The chemical problem at this site on a bacterial 3-hydroxyacyl-[acyl-carrier-protein] dehydratase was to satisfy two kinds of surface at once. An exposed strand edge offered backbone hydrogen bonds among basic side chains, while the neighbouring helix and loops formed a largely nonpolar patch with a few polar groups. All structures and binding effects described here are computed predictions, not experimental findings.

Target sequence: MKLSFEDIKKIIPQRFPFIMIDKIIDIEPGKSATAIKNISGNDIFFLGHFPDKAVMPGAAIIEAMAQASIVLFATAKGDGNGKPQIYLFGSVKARFHHPVFPGDQLIIKVENVKSLPNGAYVSGEAFVDEKKVSEAELVFSVQNE

Starting design, a 70-residue minibinder: GDSWEVELRFAEPVSSADLFKVLLRVFDRFIRPDSPARYEIRPGGTLTTELPYNDDKGEPRAATVTIRRN

In the starting model, the binder's first strand paired with the target's edge from Gly90 to Phe96, and its first helix lay across the target's Phe89 and the stretch from Pro57 to Glu63. Each round made mutations in the current lead, the best binder so far, and was judged against it.

The first round combined L19F and F27L in the binder's helix. Leu19 had touched the target's Phe89 and Val92, and Phe27 its Gly58 and Phe96. On the predictions, I'd call the pair a loser for binding. Both replacements kept those partners and Phe19 also reached the target's Ile62, but the binder's Ser3 and Val6 lost side-chain contacts. The reshaped helix face may have unsettled the adjacent strand.

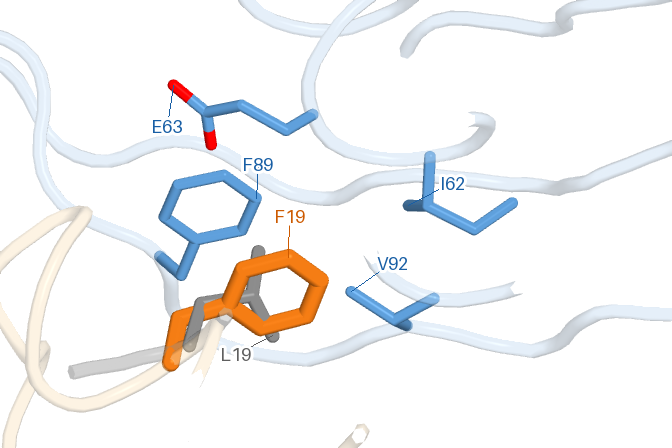
L19F beside the target's Ile62, Glu63, Phe89 and Val92, with the old side chain gray, the new one orange and target residues blue. In every panel, a dashed line is a polar contact in that particular model; a bond that most other predictions lack is treated as absent in the text.

Next came L8F and S15F. The binder's Leu8 had paired through its backbone with the target's Val92, while Ser15, in a loop, had only grazed target residues Tyr87 to Phe89. Carrying both, the binder was predicted to interact far more weakly than the current lead. Phe8 kept the pairing and Phe15 met the target's Ile86 and Leu88, but hydrogen bonds from binder Phe10 to target Gly90 and binder Ser16 to target Gln14 disappeared. The added bulk probably displaced this end of the interface.

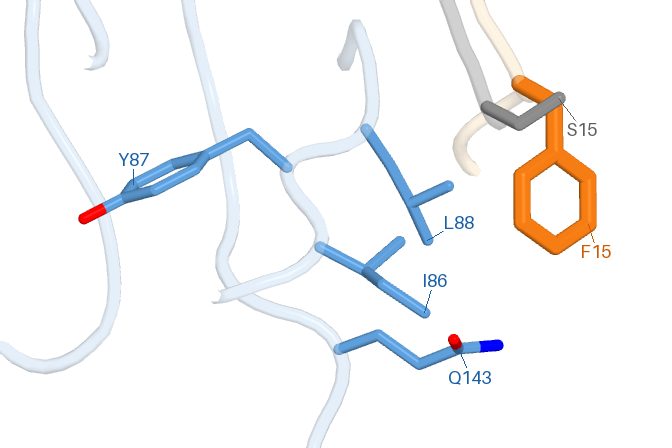
S15F with the target's Ile86, Tyr87, Leu88 and Gln143.

Round three made E5W and V6L in the binder's strand. Glu5 had formed salt bridges with the target's Lys93 and Arg95; Val6 had paired with its Ala94 and touched its Phe96. Following these mutations, the complex showed impaired predicted binding. Leu6 preserved valine's contacts, but Trp5 merely leaned on Arg95, and the binder's Ser16 lost its bond to target Glu63. Giving up charge pairing was a plausible cost.

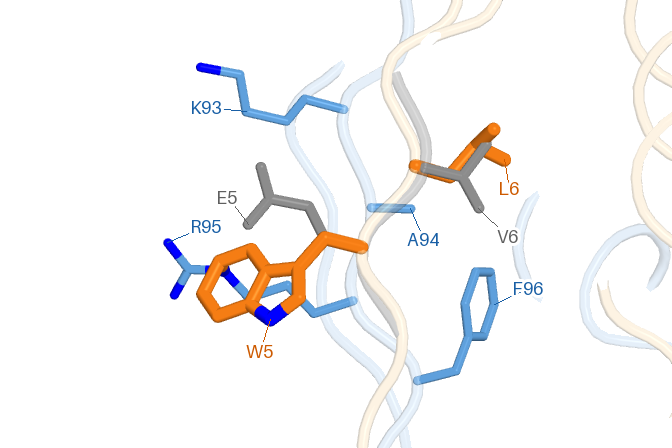
V6L and E5W along the target's Lys93, Ala94, Arg95 and Phe96.

E5K then changed the same salt-bridging glutamate, together with P13T at a binder loop proline that had rested on the target's Leu88. I'd call this a heavy loser in the model. Thr13 added contact with the target's Phe89, but Lys5 put a positive charge near its Arg95, and the binder's Ser16 again let go of target Glu63. Repulsion and a looser loop could both have contributed.

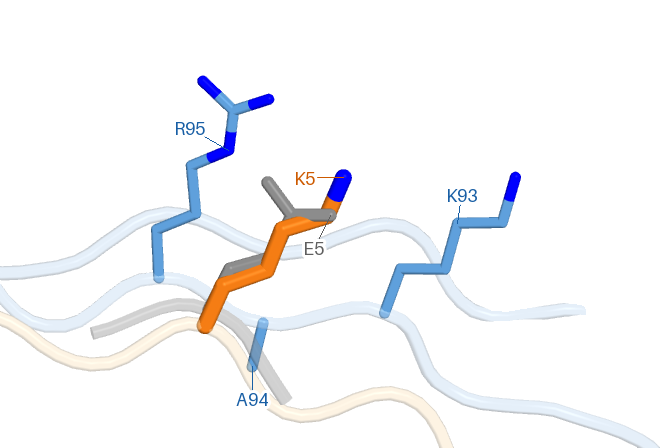
E5K facing the target's Lys93, Ala94 and Arg95.

The fifth round paired E7F with L19W. The binder's Glu7 had lain against target Lys93, and Leu19 against target Phe89 and Val92. The computed interaction was weaker than the current lead's. Phe7 added the target's Val92, while Trp19 extended to its Ile62, Ala66 and Leu138 and hydrogen-bonded to its Glu63. Yet the binder's Ser3 and Val6 lost contacts, just as with Phe19, hinting that a large ring here gained ground at the strand's expense.

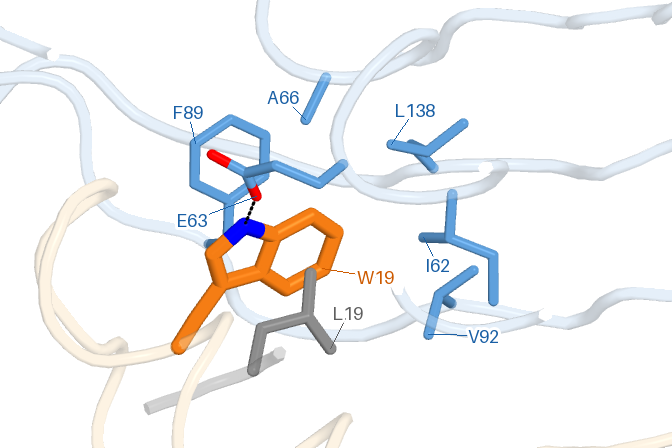
L19W among the target's Ile62, Glu63, Ala66, Phe89, Val92 and Leu138.

S3A and L8W followed, at binder strand residues that had respectively touched the target's His97 and paired with its Val92. The complex showed severely impaired predicted binding. The binder could no longer be placed reliably, so there were no contacts to interpret. Crowding at position 8 would fit the earlier phenylalanine result, though neither mutation was tested alone.

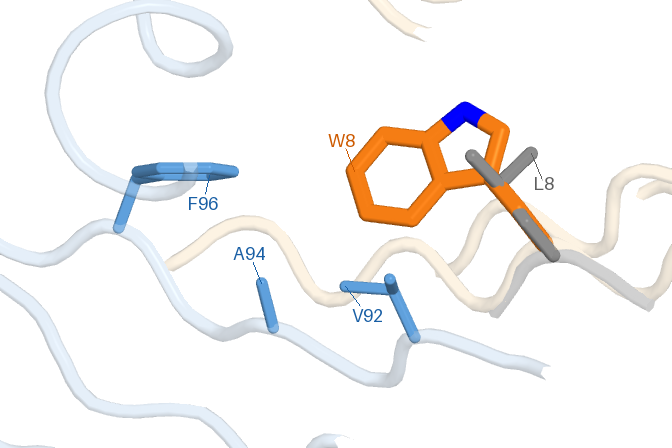
L8W near the target's Val92, Ala94 and Phe96.

Round seven tried A17S and Y39A. The binder's helical Ala17 had touched target Phe18, whereas Tyr39, in a loop, had no persistent target partner. I'd call these neutral for predicted binding, and the lead stayed unchanged. Ser17 only brushed Phe18 and Ala39 remained uninvolved, suggesting that the nonpolar contact with Phe18 mattered little.

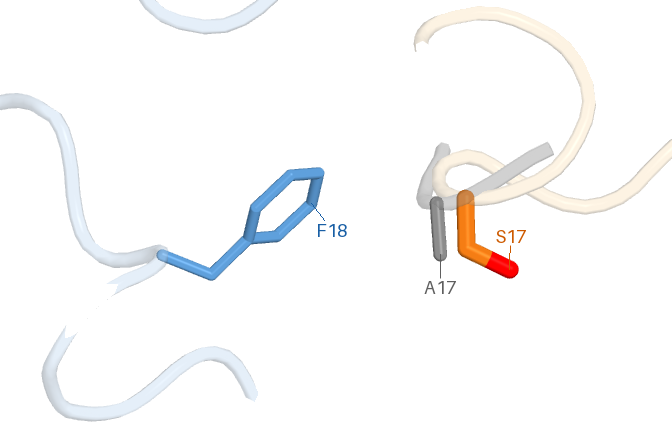
A17S next to the target's Phe18.

E5W returned, this time with S16A. Besides Glu5's salt bridges, this involved the binder's Ser16, which had hydrogen-bonded to the target's Gln14 and Glu63 and touched its Phe89. The modelled interaction was far weaker than the current lead's. Trp5 lay against the target's Lys93 and Arg95 without charge pairing, and Ala16, lacking a hydroxyl, made only faint contact. The steeper fall than with E5W and V6L suggested that the serine was an anchor.

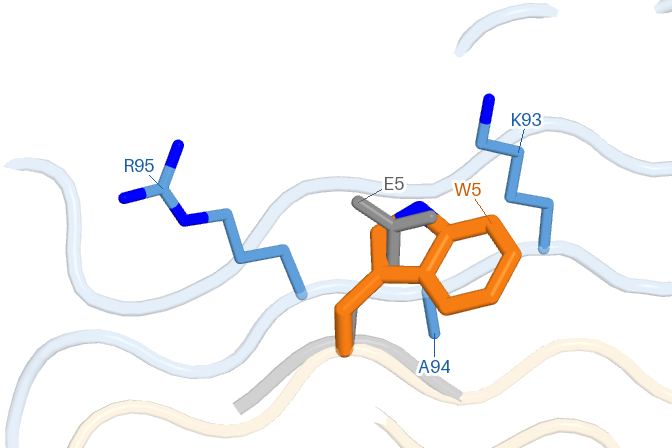
E5W beside the target's Lys93, Ala94 and Arg95.

The ninth round combined S3T, at the binder serine beside target His97, with Y53V, at a second-strand residue making no lasting target contact. Predicted binding was essentially unchanged, and neither was kept. Thr3 hydrogen-bonded to His97, while Val53 found no partner. An extra bond at the strand's end may have been worth little against competing water.

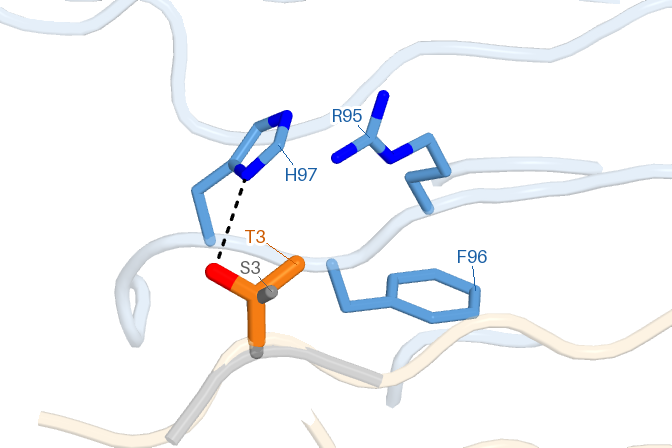
S3T with the target's Arg95, Phe96 and His97.

F10S and R32L came next. The binder's Phe10 had paired through its backbone with target Gly90, and its loop residue Arg32 had rested on target Phe50. By the computed result, I'd call this a major loser. Leu32 kept Phe50 and added the target's His49, but Ser10 lost stable contact altogether. Serine has the same backbone groups, so the phenyl ring may have been holding the strand in position.

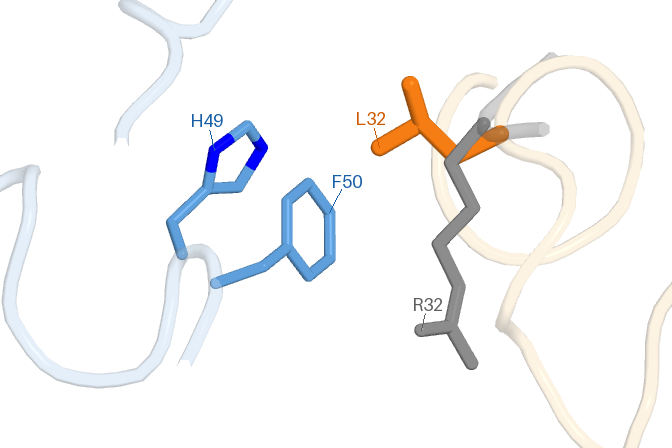
R32L against the target's His49 and Phe50.

Round eleven introduced L23M and A63V. The binder's helical Leu23 had touched the target's Ala59 and Ile62; Ala63, in its third strand, had no steady partner on the target. Carrying these, the binder formed a stronger predicted interaction and became the current lead. Met23 retained only Ala59, Val63 made no target contact, and the binder's Phe10 settled against target Gly90. These contacts did not clearly explain the gain. Flexible methionine may have fitted better, or valine may have steadied the binder's sheet.

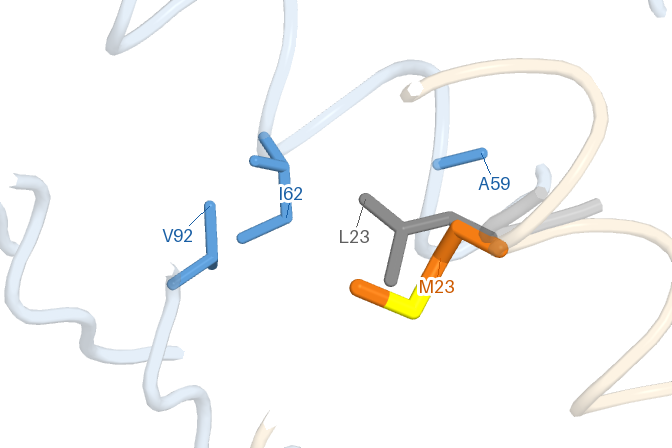
L23M with the target's Ala59, Ile62 and Val92.

On that background, V6L and L8I altered binder residues paired with the target's Ala94 and Val92, respectively. The complex showed sharply impaired binding in the model. Both pairings survived and the binder's Met23 reached target Ile62, but its Ser16 lost the bond to target Glu63. So large a drop was hard to explain from contacts, though side-chain shape might have governed how strand and helix sat together.

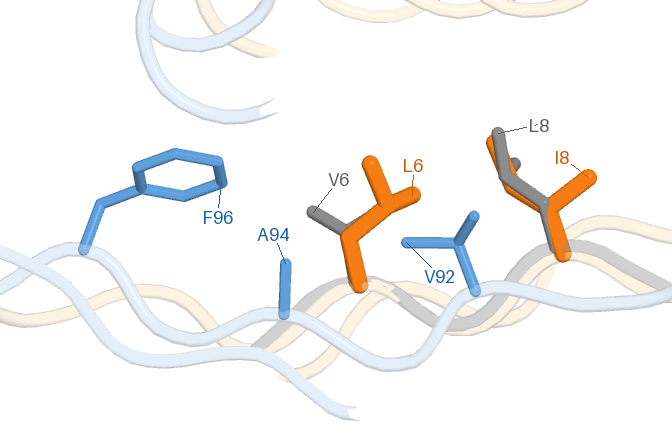
V6L and L8I opposite the target's Val92, Ala94 and Phe96.

D2S and L24V were tried next. The binder's Asp2 had skimmed the target's Phe96 and His97, and its helical Leu24 had touched target Pro57 and Ala59. I'd call the pair neutral in prediction, and it was not carried forward. Ser2 stayed marginal, Val24 scarcely reached Ala59, and the binder's Phe20 left target Phe18. Those nonpolar contacts appeared dispensable.

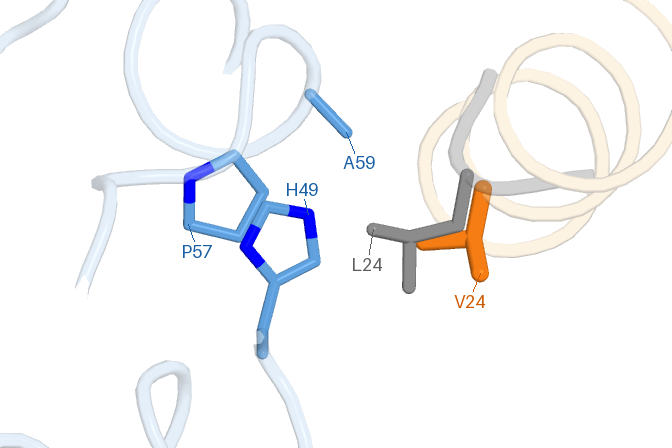
L24V near the target's His49, Pro57 and Ala59.

Round fourteen made L19A and M23R in the binder's helix, where Leu19 had covered target Phe89 and Val92 and Met23 had met target Ala59. The expected interaction was far weaker than the current lead's. No dependable binding arrangement emerged. Removing hydrophobic bulk while bringing a charge to a nonpolar patch probably undermined the helix's seating.

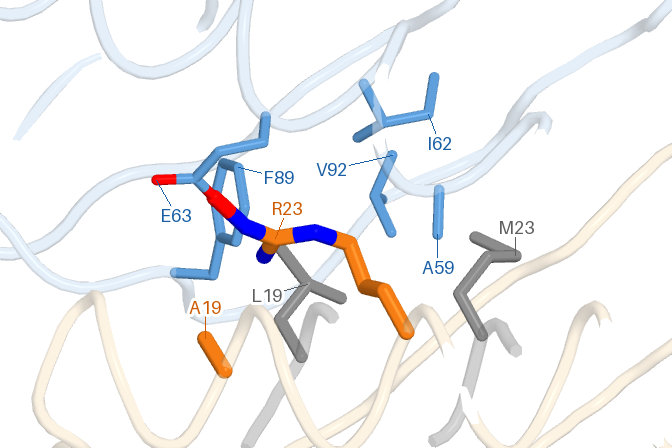
M23R and L19A with the target's Ala59, Ile62, Glu63, Phe89 and Val92.

E5D and R32F revisited the binder's Glu5, salt-bridged to target Lys93 and Arg95, and its Arg32, which had lain on target Phe50. Following these mutations, predicted binding was impaired. Asp5 held Arg95 but lost Lys93, while Phe32 touched both His49 and Phe50 on the target. The shorter acid may have lacked the necessary reach, although the new ring could have shared the blame.

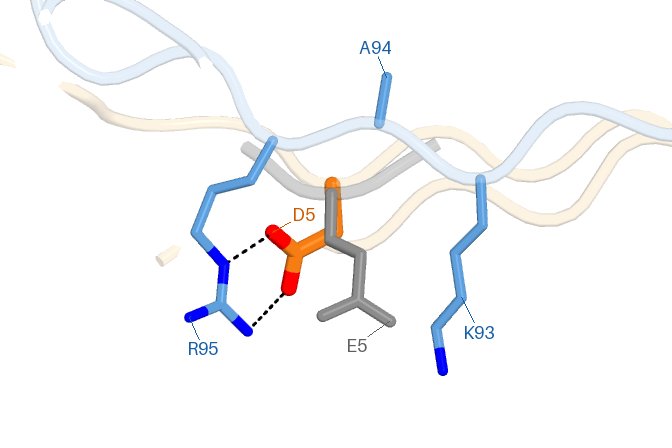
E5D facing the target's Lys93, Ala94 and Arg95.

Round sixteen combined F20Y and L24Q in the binder's helix. Phe20 had touched the target's Phe18, Ala59 and Ala60, and Leu24 its Pro57 and Ala59. I'd call this a predicted winner, and it became the current lead. Tyr20 kept both alanines and Gln24 kept Ala59, with no new hydrogen bond to the target evident. The contacts left the gain unexplained, though more polar groups might have suited a partly exposed rim.

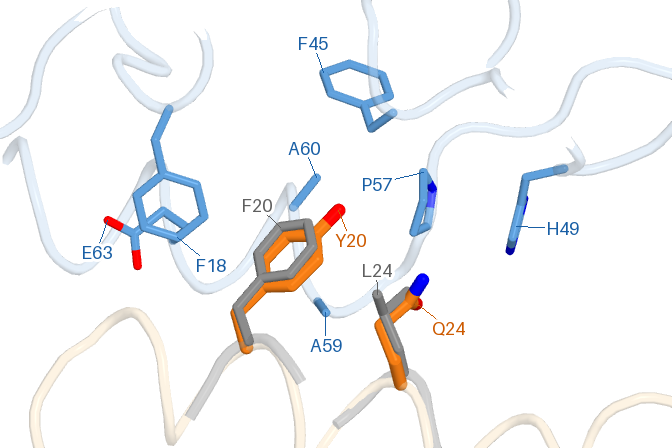
F20Y and L24Q among the target's Phe18, Phe45, His49, Pro57, Ala59, Ala60 and Glu63.

R32D and P52L then changed the binder's Arg32, still on target Phe50, and Pro52, a second-strand residue without a stable target contact. The predicted interaction roughly matched that of the current lead, which was retained. Asp32 still touched Phe50 and Leu52 remained uninvolved. A positive charge at position 32 therefore seemed unnecessary.

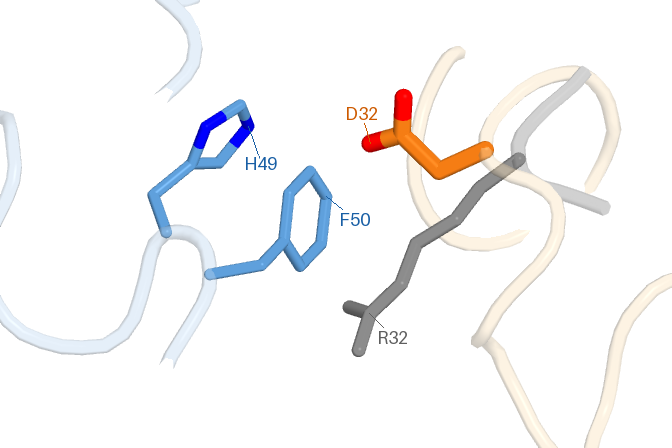
R32D beside the target's His49 and Phe50.

The best design overall came from round sixteen and carried F20Y, L23M, L24Q and A63V. It had a confidently modelled interface and was predicted to bind far better than the start.

Final sequence: GDSWEVELRFAEPVSSADLYKVMQRVFDRFIRPDSPARYEIRPGGTLTTELPYNDDKGEPRAVTVTIRRN

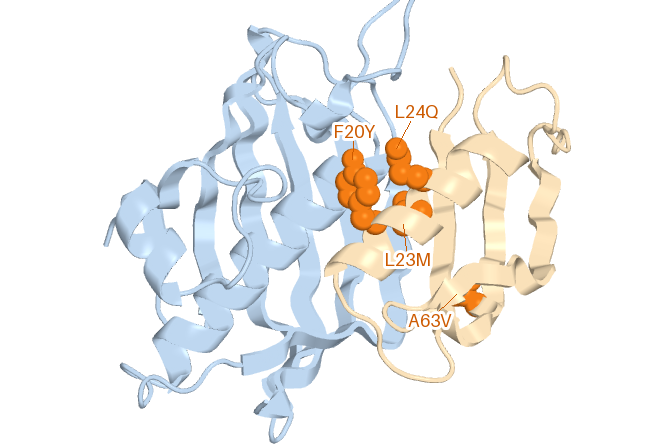
The final complex, with the target pale blue, the binder pale orange and side chains that differ from the start as orange spheres.

For this target, the predictions favored a binder strand paired with the edge from Gly90 to Phe96, backed by a closely fitted helix. Mutations always came in pairs, so individual preferences remain inferences. On the binder's strand, the preferred set was Val6, Leu8 and Phe10, with a long acidic side chain, Glu5, facing the target's Lys93 and Arg95. Its helix did best with the small hydroxyl of Ser16 bonding to target Gln14 and Glu63, a medium aliphatic Leu19 over target Phe89 and Val92, and aromatic Phe27 against target Gly58 and Phe96. Around target Ala59, nonpolar Met23 with the more polar Tyr20 and Gln24 was favored, and Val63 accompanied the methionine within the binder. Binder positions 2, 3, 17 and 32 accepted the small polar replacements tried, without predicted gain.

The predictions argued against large rings at binder positions 8 and 19, positive charge at 5 or 23, and stripping down the side chains at 10, 16 or 19. Added hydrophobic contact was a poor guide to success, and it often came with losses along the strand or at the serine's hydrogen bonds.